Side-chain recognition between a minibinder and a mite chromo domain protein

The binder covered a largely helical surface on a chromo domain-containing protein from Gamasina mites, where aliphatic and aromatic side chains lay among polar and charged ones. All structures and effects on binding described here came from computation, not experiment.

Target sequence: MVSAEEKKDELRSDGEKKEKKARGFERGLEAEKILGATDAAGELMFLMKWKDSSDADVVPAKVANVKCPQVVIKYYEERLVWDSSTCGKDKK

Starting binder, 93 residues: SGEFRNLFVEFVNSAKRARSQREKERIISYYVDKIEGLVGRKRPMSMRMRMMIRMIIRSFQRGYVYLIEEGKEEEIEPVINAHAAFLERVANN

Here is the predicted structure of the unmutated complex.
Amino acid sequence: MVSAEEKKDELRSDGEKKEKKARGFERGLEAEKILGATDAAGELMFLMKWKDSSDADVVPAKVANVKCPQVVIKYYEERLVWDSSTCGKDKK
Amino acid sequence: SGEFRNLFVEFVNSAKRARSQREKERIISYYVDKIEGLVGRKRPMSMRMRMMIRMIIRSFQRGYVYLIEEGKEEEIEPVINAHAAFLERVANN
Repeated sequence: MVSAEEKKDELRSDGEKKEKKARGFERGLEAEKILGATDAAGELMFLMKWKDSSDADVVPAKVANVKCPQVVIKYYEERLVWDSSTCGKDKK
Repeated sequence: SGEFRNLFVEFVNSAKRARSQREKERIISYYVDKIEGLVGRKRPMSMRMRMMIRMIIRSFQRGYVYLIEEGKEEEIEPVINAHAAFLERVANN
């Protein structure tokens, strides 16, 4: 767990909550690839890796579907190839 | 260019009129079948390819619904073009 003190400091940082840092597509970065997906929150979400950034964050799939459709399409295409063959890089 | 593009345009028009989740699922199934038919005229269809097409069509529909909710329907055109181009590539390989 990142220190609770950092979270407290951020919350106190001036009562304005300077609002959160830009996340997802609001960061203005180009999507590079999808690292994973989950619908555990009741909505399909992608973990998106961004060009020119070492970090990733979670975006709604519905937004990615329109903001970077080529990246989403490639994710599904690769997923099916991975499932079908695993031929060059067997998971085992 | 295009039969796939025309199908996505028709899909959007049909989706605009859907009133229920059941109707949305019927529309998805209909256009999955139409797209599989176009691909199948050009190459054999594997089960994995059918699954990919279904996922792509559901992805497209979720994006379209999002654009409607945001009042940005005009942004659908590049999305249509991306999906149609991909399916042209699938059909011709």

At the outset, the binder's third helix ran from target Lys62, Val63 and Asn65 past Ile73 and Tyr76 to Leu80 and Ser84. Its fourth helix met target Val66, Pro69, Gln70, Ile73 and Glu77. Each trial edited the best binder so far, called the template, and was compared with it.

Trial 1. A82Y enlarged a fourth-helix alanine that rested against target Pro69 and Gln70. Predicted affinity fell, and the edit was dropped. Tyrosine met the same residues as alanine, while binder Ile56 lost target Ile73 and binder Met49 reached target Leu80. The ring may have disturbed the packing without finding a new partner.

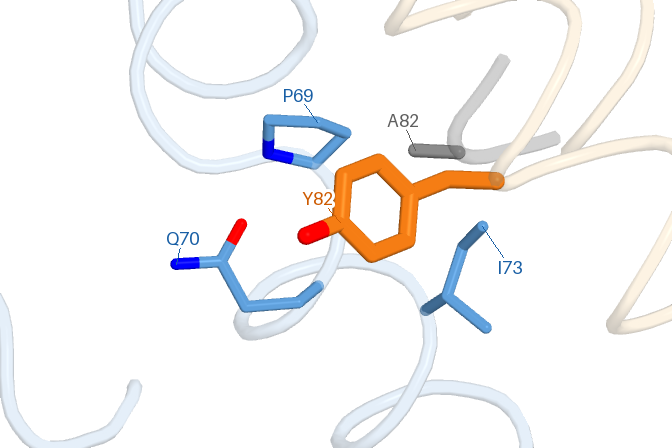
A82Y beside target Pro69, Gln70 and Ile73, with the old side chain gray, the new one orange and target residues blue. Each close-up shows one of several predicted models, with close polar atoms joined by dashes; only those that persist from model to model count as bonds in the text.

Trial 2. R62H/R89K replaced a third-helix arginine lying against target Lys62 and a fourth-helix arginine that grazed target Glu77. The pair was expected to hurt and was set aside. Binder His62 only brushed target Lys62 and Asn65, and binder Lys89 held no lasting contact. Shorter reach may have been responsible, though neither edit was tried alone.

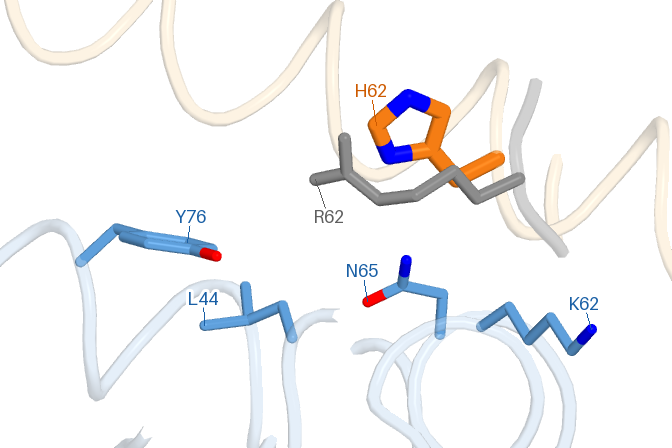
R62H with target Leu44, Lys62, Asn65 and Tyr76.

Trial 3. M52A/I56F altered the third helix, where methionine touched target Leu80 and isoleucine touched target Ile73 and Tyr76. Predicted affinity held about level, so the template stayed. In a shifted pose, alanine skimmed the surface and phenylalanine kept the isoleucine's partners. Either both edits were harmless or their effects cancelled.

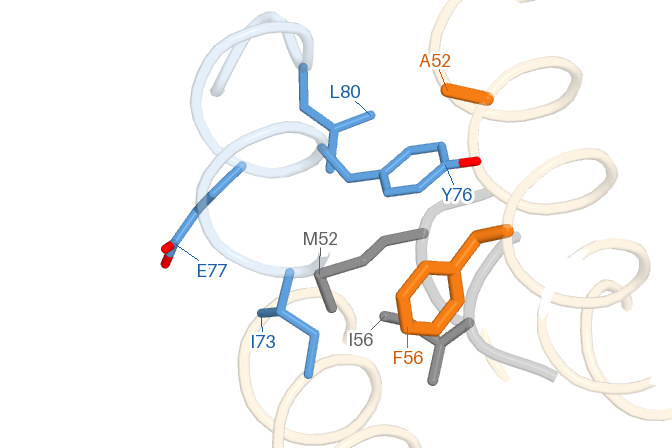
M52A/I56F with target Ile73, Tyr76, Glu77 and Leu80.

Trial 4. Y66W/A82E changed a third-helix tyrosine on target Lys62 and Val63, and the alanine on target Pro69 and Gln70. A predicted gain made this the new template. Tryptophan extended the tyrosine's contacts to target Val66 and Lys67, while glutamate kept the alanine's and hydrogen-bonded to target Gln70. The pose shifted, bringing binder Met49 onto target Trp82 and binder Ile53 onto target Leu80, and drawing binder Ile56 and His83 off target Ile73. Both the broader ring and the hydrogen bond could have contributed.

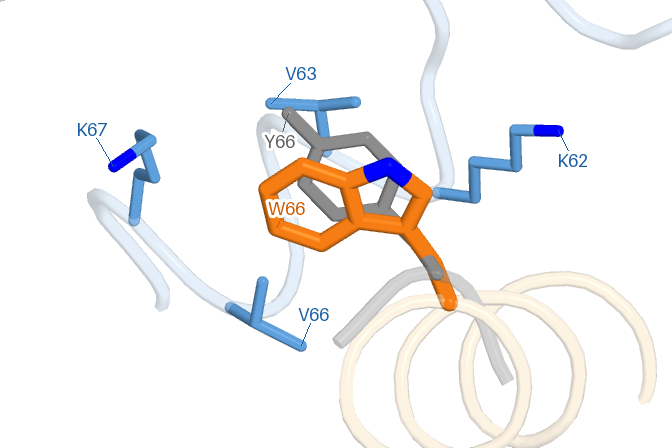
Y66W with target Lys62, Val63, Val66 and Lys67.

Trial 5. W66V removed the ring spanning target Lys62, Val63, Val66 and Lys67. Predicted affinity fell steeply, and tryptophan was retained. Of those residues, valine reached only Lys62, and distant contacts with target Leu80 and Trp82 also lapsed. Hydrophobicity alone seemed insufficient: a broad ring could cover the valines and the lysines' hydrocarbon stems together.

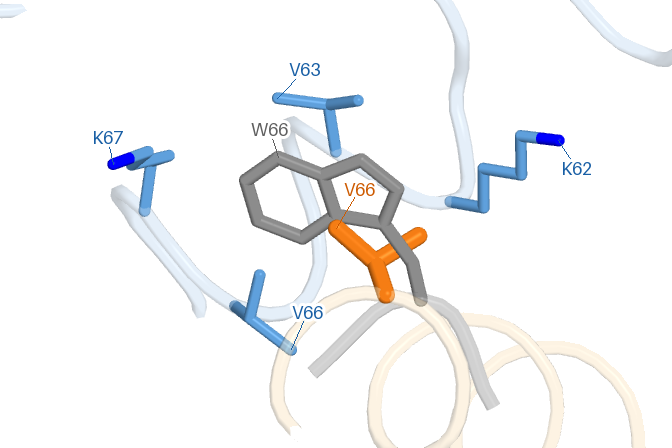
W66V with target Lys62, Val63, Val66 and Lys67.

Trial 6. M49V shortened the third-helix methionine that leaned on target Trp82. The result was a large predicted loss, and the template stood. Valine met target Leu80 instead, and binder Ser59 lost its hydrogen bonds to target Asn65 and Tyr76. A short, branched side chain probably could not match methionine's flexible reach without unseating the helix.

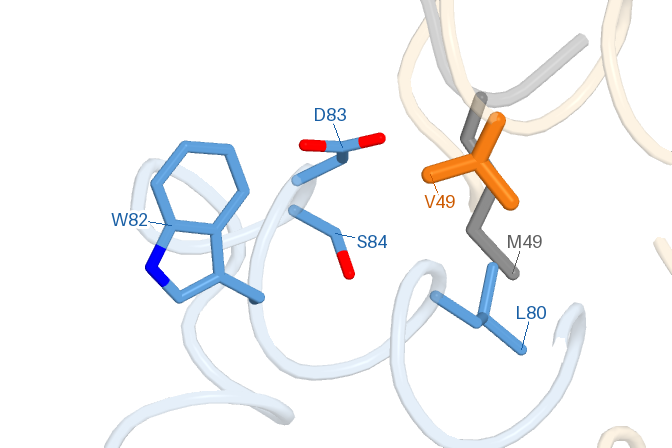
M49V with target Leu80, Trp82, Asp83 and Ser84.

Trial 7. I56T put a smaller, polar residue where isoleucine pressed against target Tyr76. It was expected to hurt badly and went no further. Threonine hardly reached target Asn65 and Tyr76, the bond from binder Ser59 to target Asn65 broke, and binder Met49 left target Trp82. Since phenylalanine had been tolerated in trial 3, albeit with another edit, the position appeared to need nonpolar bulk.

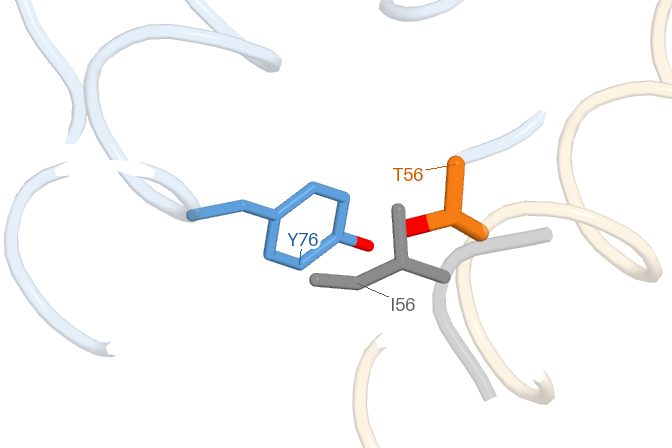
I56T beside target Tyr76, with the old binder laid onto the new pose.

Trial 8. G63S added a side chain to a third-helix glycine that had only glancing contact with target Lys62 and Val66. Predicted affinity rose, and this became the template. Serine nestled against target Lys62 and hydrogen-bonded to its backbone and to target Asn65. Binder Met49 added target Leu80 and Val81, though a few other contacts faded. The small hydroxyl probably filled a gap lined with polar partners, and replacing glycine may also have steadied the helix.

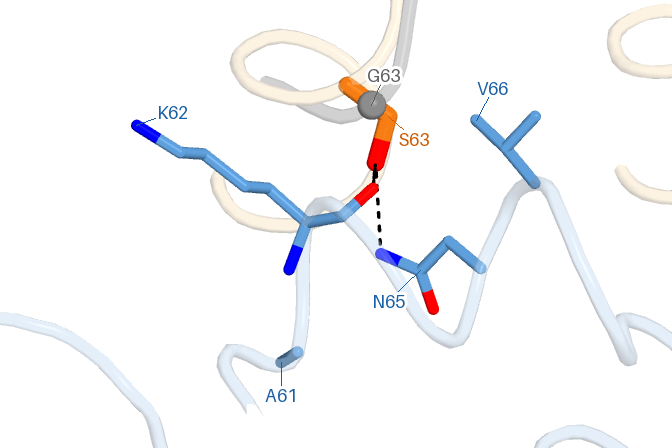
G63S with target Ala61, Lys62, Asn65 and Val66.

Trial 9. R43I/S63H replaced a loop arginine resting on target Trp82 and the serine bonded to target Lys62 and Asn65. A large predicted loss left the template unchanged. The variant could not be placed reliably on the target, so its contacts were unknown. Histidine may have been too large for the serine's niche, but this trial alone could not separate the edits.

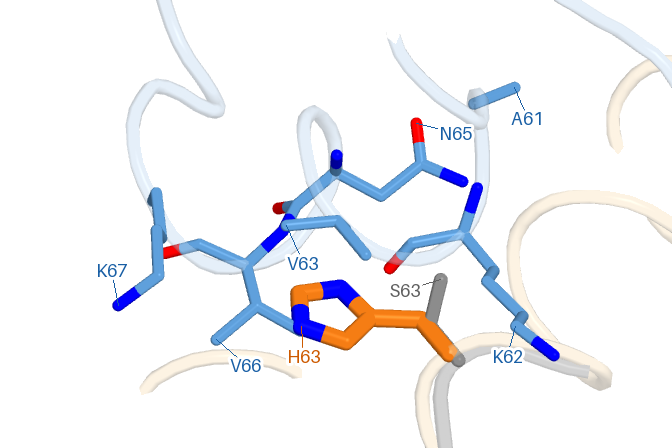
S63H with target Ala61, Lys62, Val63, Asn65, Val66 and Lys67, the variant being laid onto the earlier design's pose.

Trial 10. R43I/V90A changed the same loop arginine and a fourth-helix valine, both touching target Trp82. Predicted affinity scarcely moved, and neither edit was kept. Both new residues lacked stable contact with the target, suggesting that these outer contacts were dispensable. The tolerance of R43I also pointed to S63H as the likely cause of the previous loss.

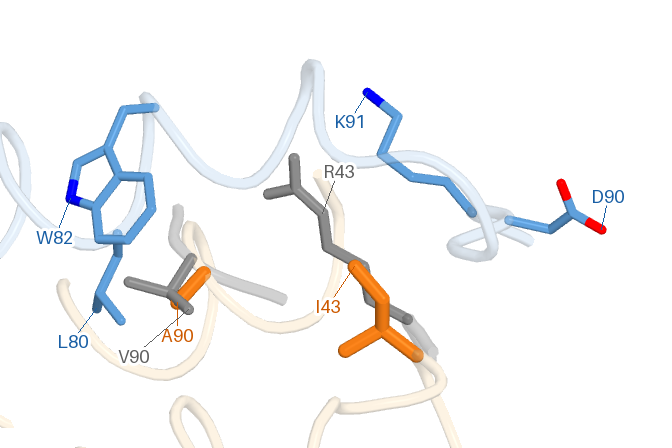
R43I/V90A with target Leu80, Trp82, Asp90 and Lys91.

Trial 11. P44A/M55V replaced a loop proline that brushed target Trp82 and a third-helix methionine on target Leu44. There was no clear predicted gain or loss, so the template remained. Alanine made no persistent contact, while valine still reached target Leu44. Binder Arg62 formed a salt bridge with target Glu43, perhaps offsetting contacts lost along target Leu80 to Trp82.

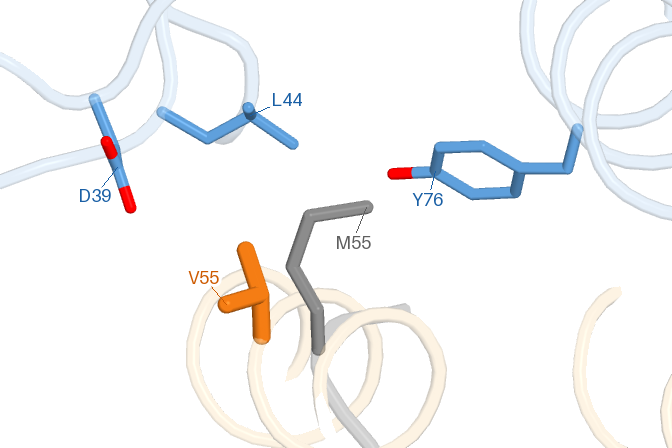
M55V with target Asp39, Leu44 and Tyr76.

Trial 12. V39F/P44R enlarged a second-helix valine that had no regular target partner, along with the proline near target Trp82. The pair was expected neither to help nor to hurt and was not adopted. Phenylalanine reached target Trp82, whereas arginine merely grazed it. Extra packing on this ring apparently added little.

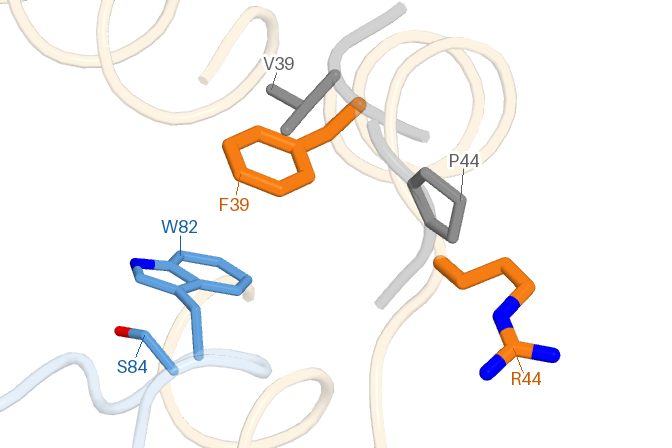
V39F/P44R with target Trp82 and Ser84.

Trial 13. R43K exchanged the loop arginine on target Trp82 for another long cation. Predicted affinity was essentially unchanged, as was the template. Lysine lay against the same ring, consistent with arginine's guanidinium group having no special role.

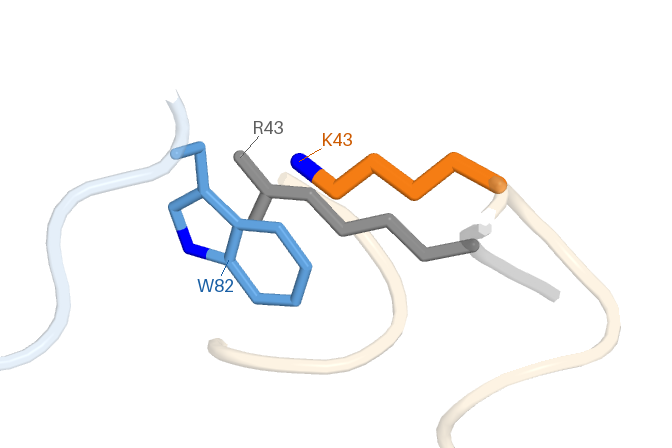
R43K beside target Trp82.

Trial 14. R43H put a compact ring in place of that arginine on target Trp82. The predicted effect was negligible, and arginine stayed. Histidine maintained the contact, while binder Arg62 paired with target Glu43 and binder Phe60 left target Asn65 and Tyr76. The loop position seemed indifferent to the shapes and charges tried.

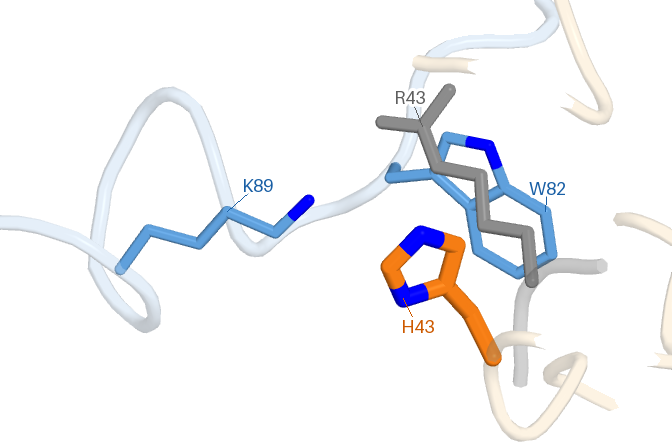
R43H with target Trp82 and Lys89, the old binder being laid onto the new pose.

Trial 15. M52W enlarged the third-helix methionine that contacted target Arg79 and Leu80. Predicted affinity stayed about the same, and the edit was not carried forward. Tryptophan additionally covered target Tyr75 and Tyr76, but binder Met49 lost target Leu80 and Val81, and binder Arg48 approached the like-charged target Arg79. Those costs may have balanced the wider coverage.

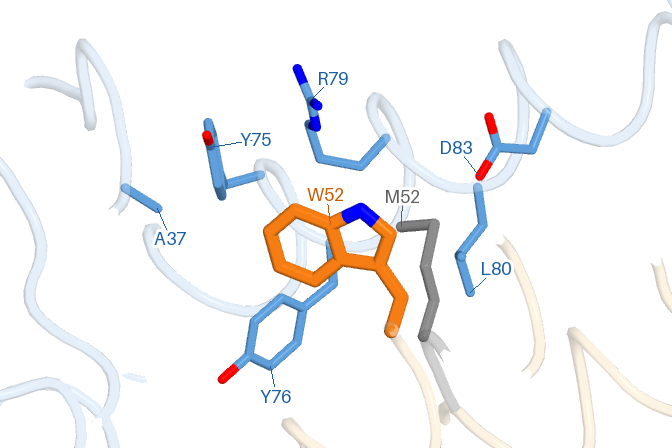
M52W with target Ala37, Tyr75, Tyr76, Arg79, Leu80 and Asp83.

Trial 16. E82R/F86E changed the fourth helix, where glutamate touched target Pro69 and bonded to Gln70, and phenylalanine covered target Ile73, Tyr76, Glu77 and Leu80. Predicted affinity dropped sharply, and the template was kept. In a shifted pose, arginine stayed on target Pro69 but bonded to the backbone of target Val66 instead of Gln70. The new glutamate met only target Gln70 and Ile73. Trading a ring for a charge on a largely nonpolar patch was a plausible cause, although the arginine may have shared responsibility.

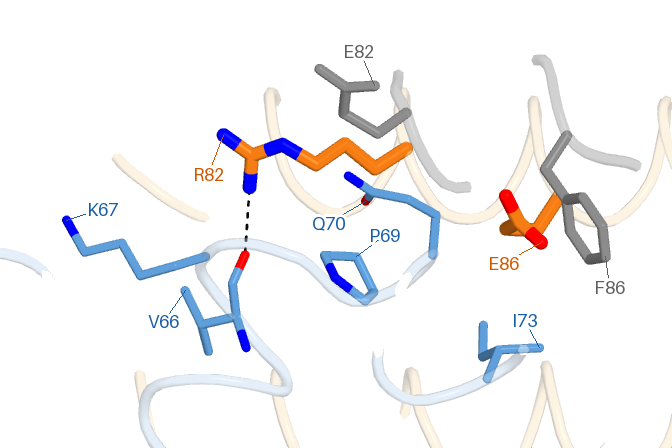
E82R/F86E with target Val66, Lys67, Pro69, Gln70 and Ile73, the old binder being laid onto the new pose.

The best design was the template from trial 8, carrying G63S/Y66W/A82E. It showed a large predicted gain over the starting binder, with a confidently modelled interface.

Final binder: SGEFRNLFVEFVNSAKRARSQREKERIISYYVDKIEGLVGRKRPMSMRMRMMIRMIIRSFQRSYVWLIEEGKEEEIEPVINEHAAFLERVANN

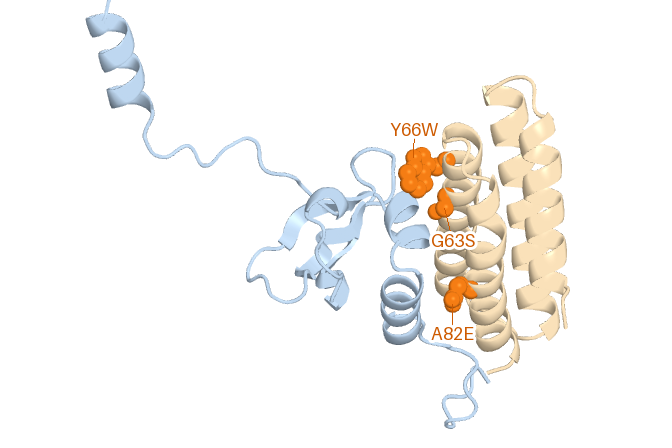
The whole final complex, with the target pale blue, the binder pale orange and side chains that differ from the start as orange spheres.

The predictions favored nonpolar contacts spread along the site: a broad aromatic at binder position 66 over target Lys62, Val63 and Val66, a bulky hydrophobe at 56 against target Tyr76, and a long, flexible methionine at 49 on target Leu80 to Trp82. Binder Phe86 on the Ile73 to Leu80 patch probably belonged with these, though it was never edited alone.

Between these contacts, the favored designs supplied well-placed polar groups: a small serine at binder position 63 for the target's Lys62 backbone and Asn65, the unedited binder Ser59 also bonding to Asn65, and glutamate at 82 for target Gln70, whose separate contribution remained unresolved. Binder positions 39, 43, 44, 52, 55 and 90 tolerated the changes tried, without predicted benefit. The predictions argued against shrinking binder residues 49, 56 or 66 and against tyrosine at 82. Less certainly, they disfavored bulk at 63, a charge at 86, and shortening the arginines at 62 and 89 together.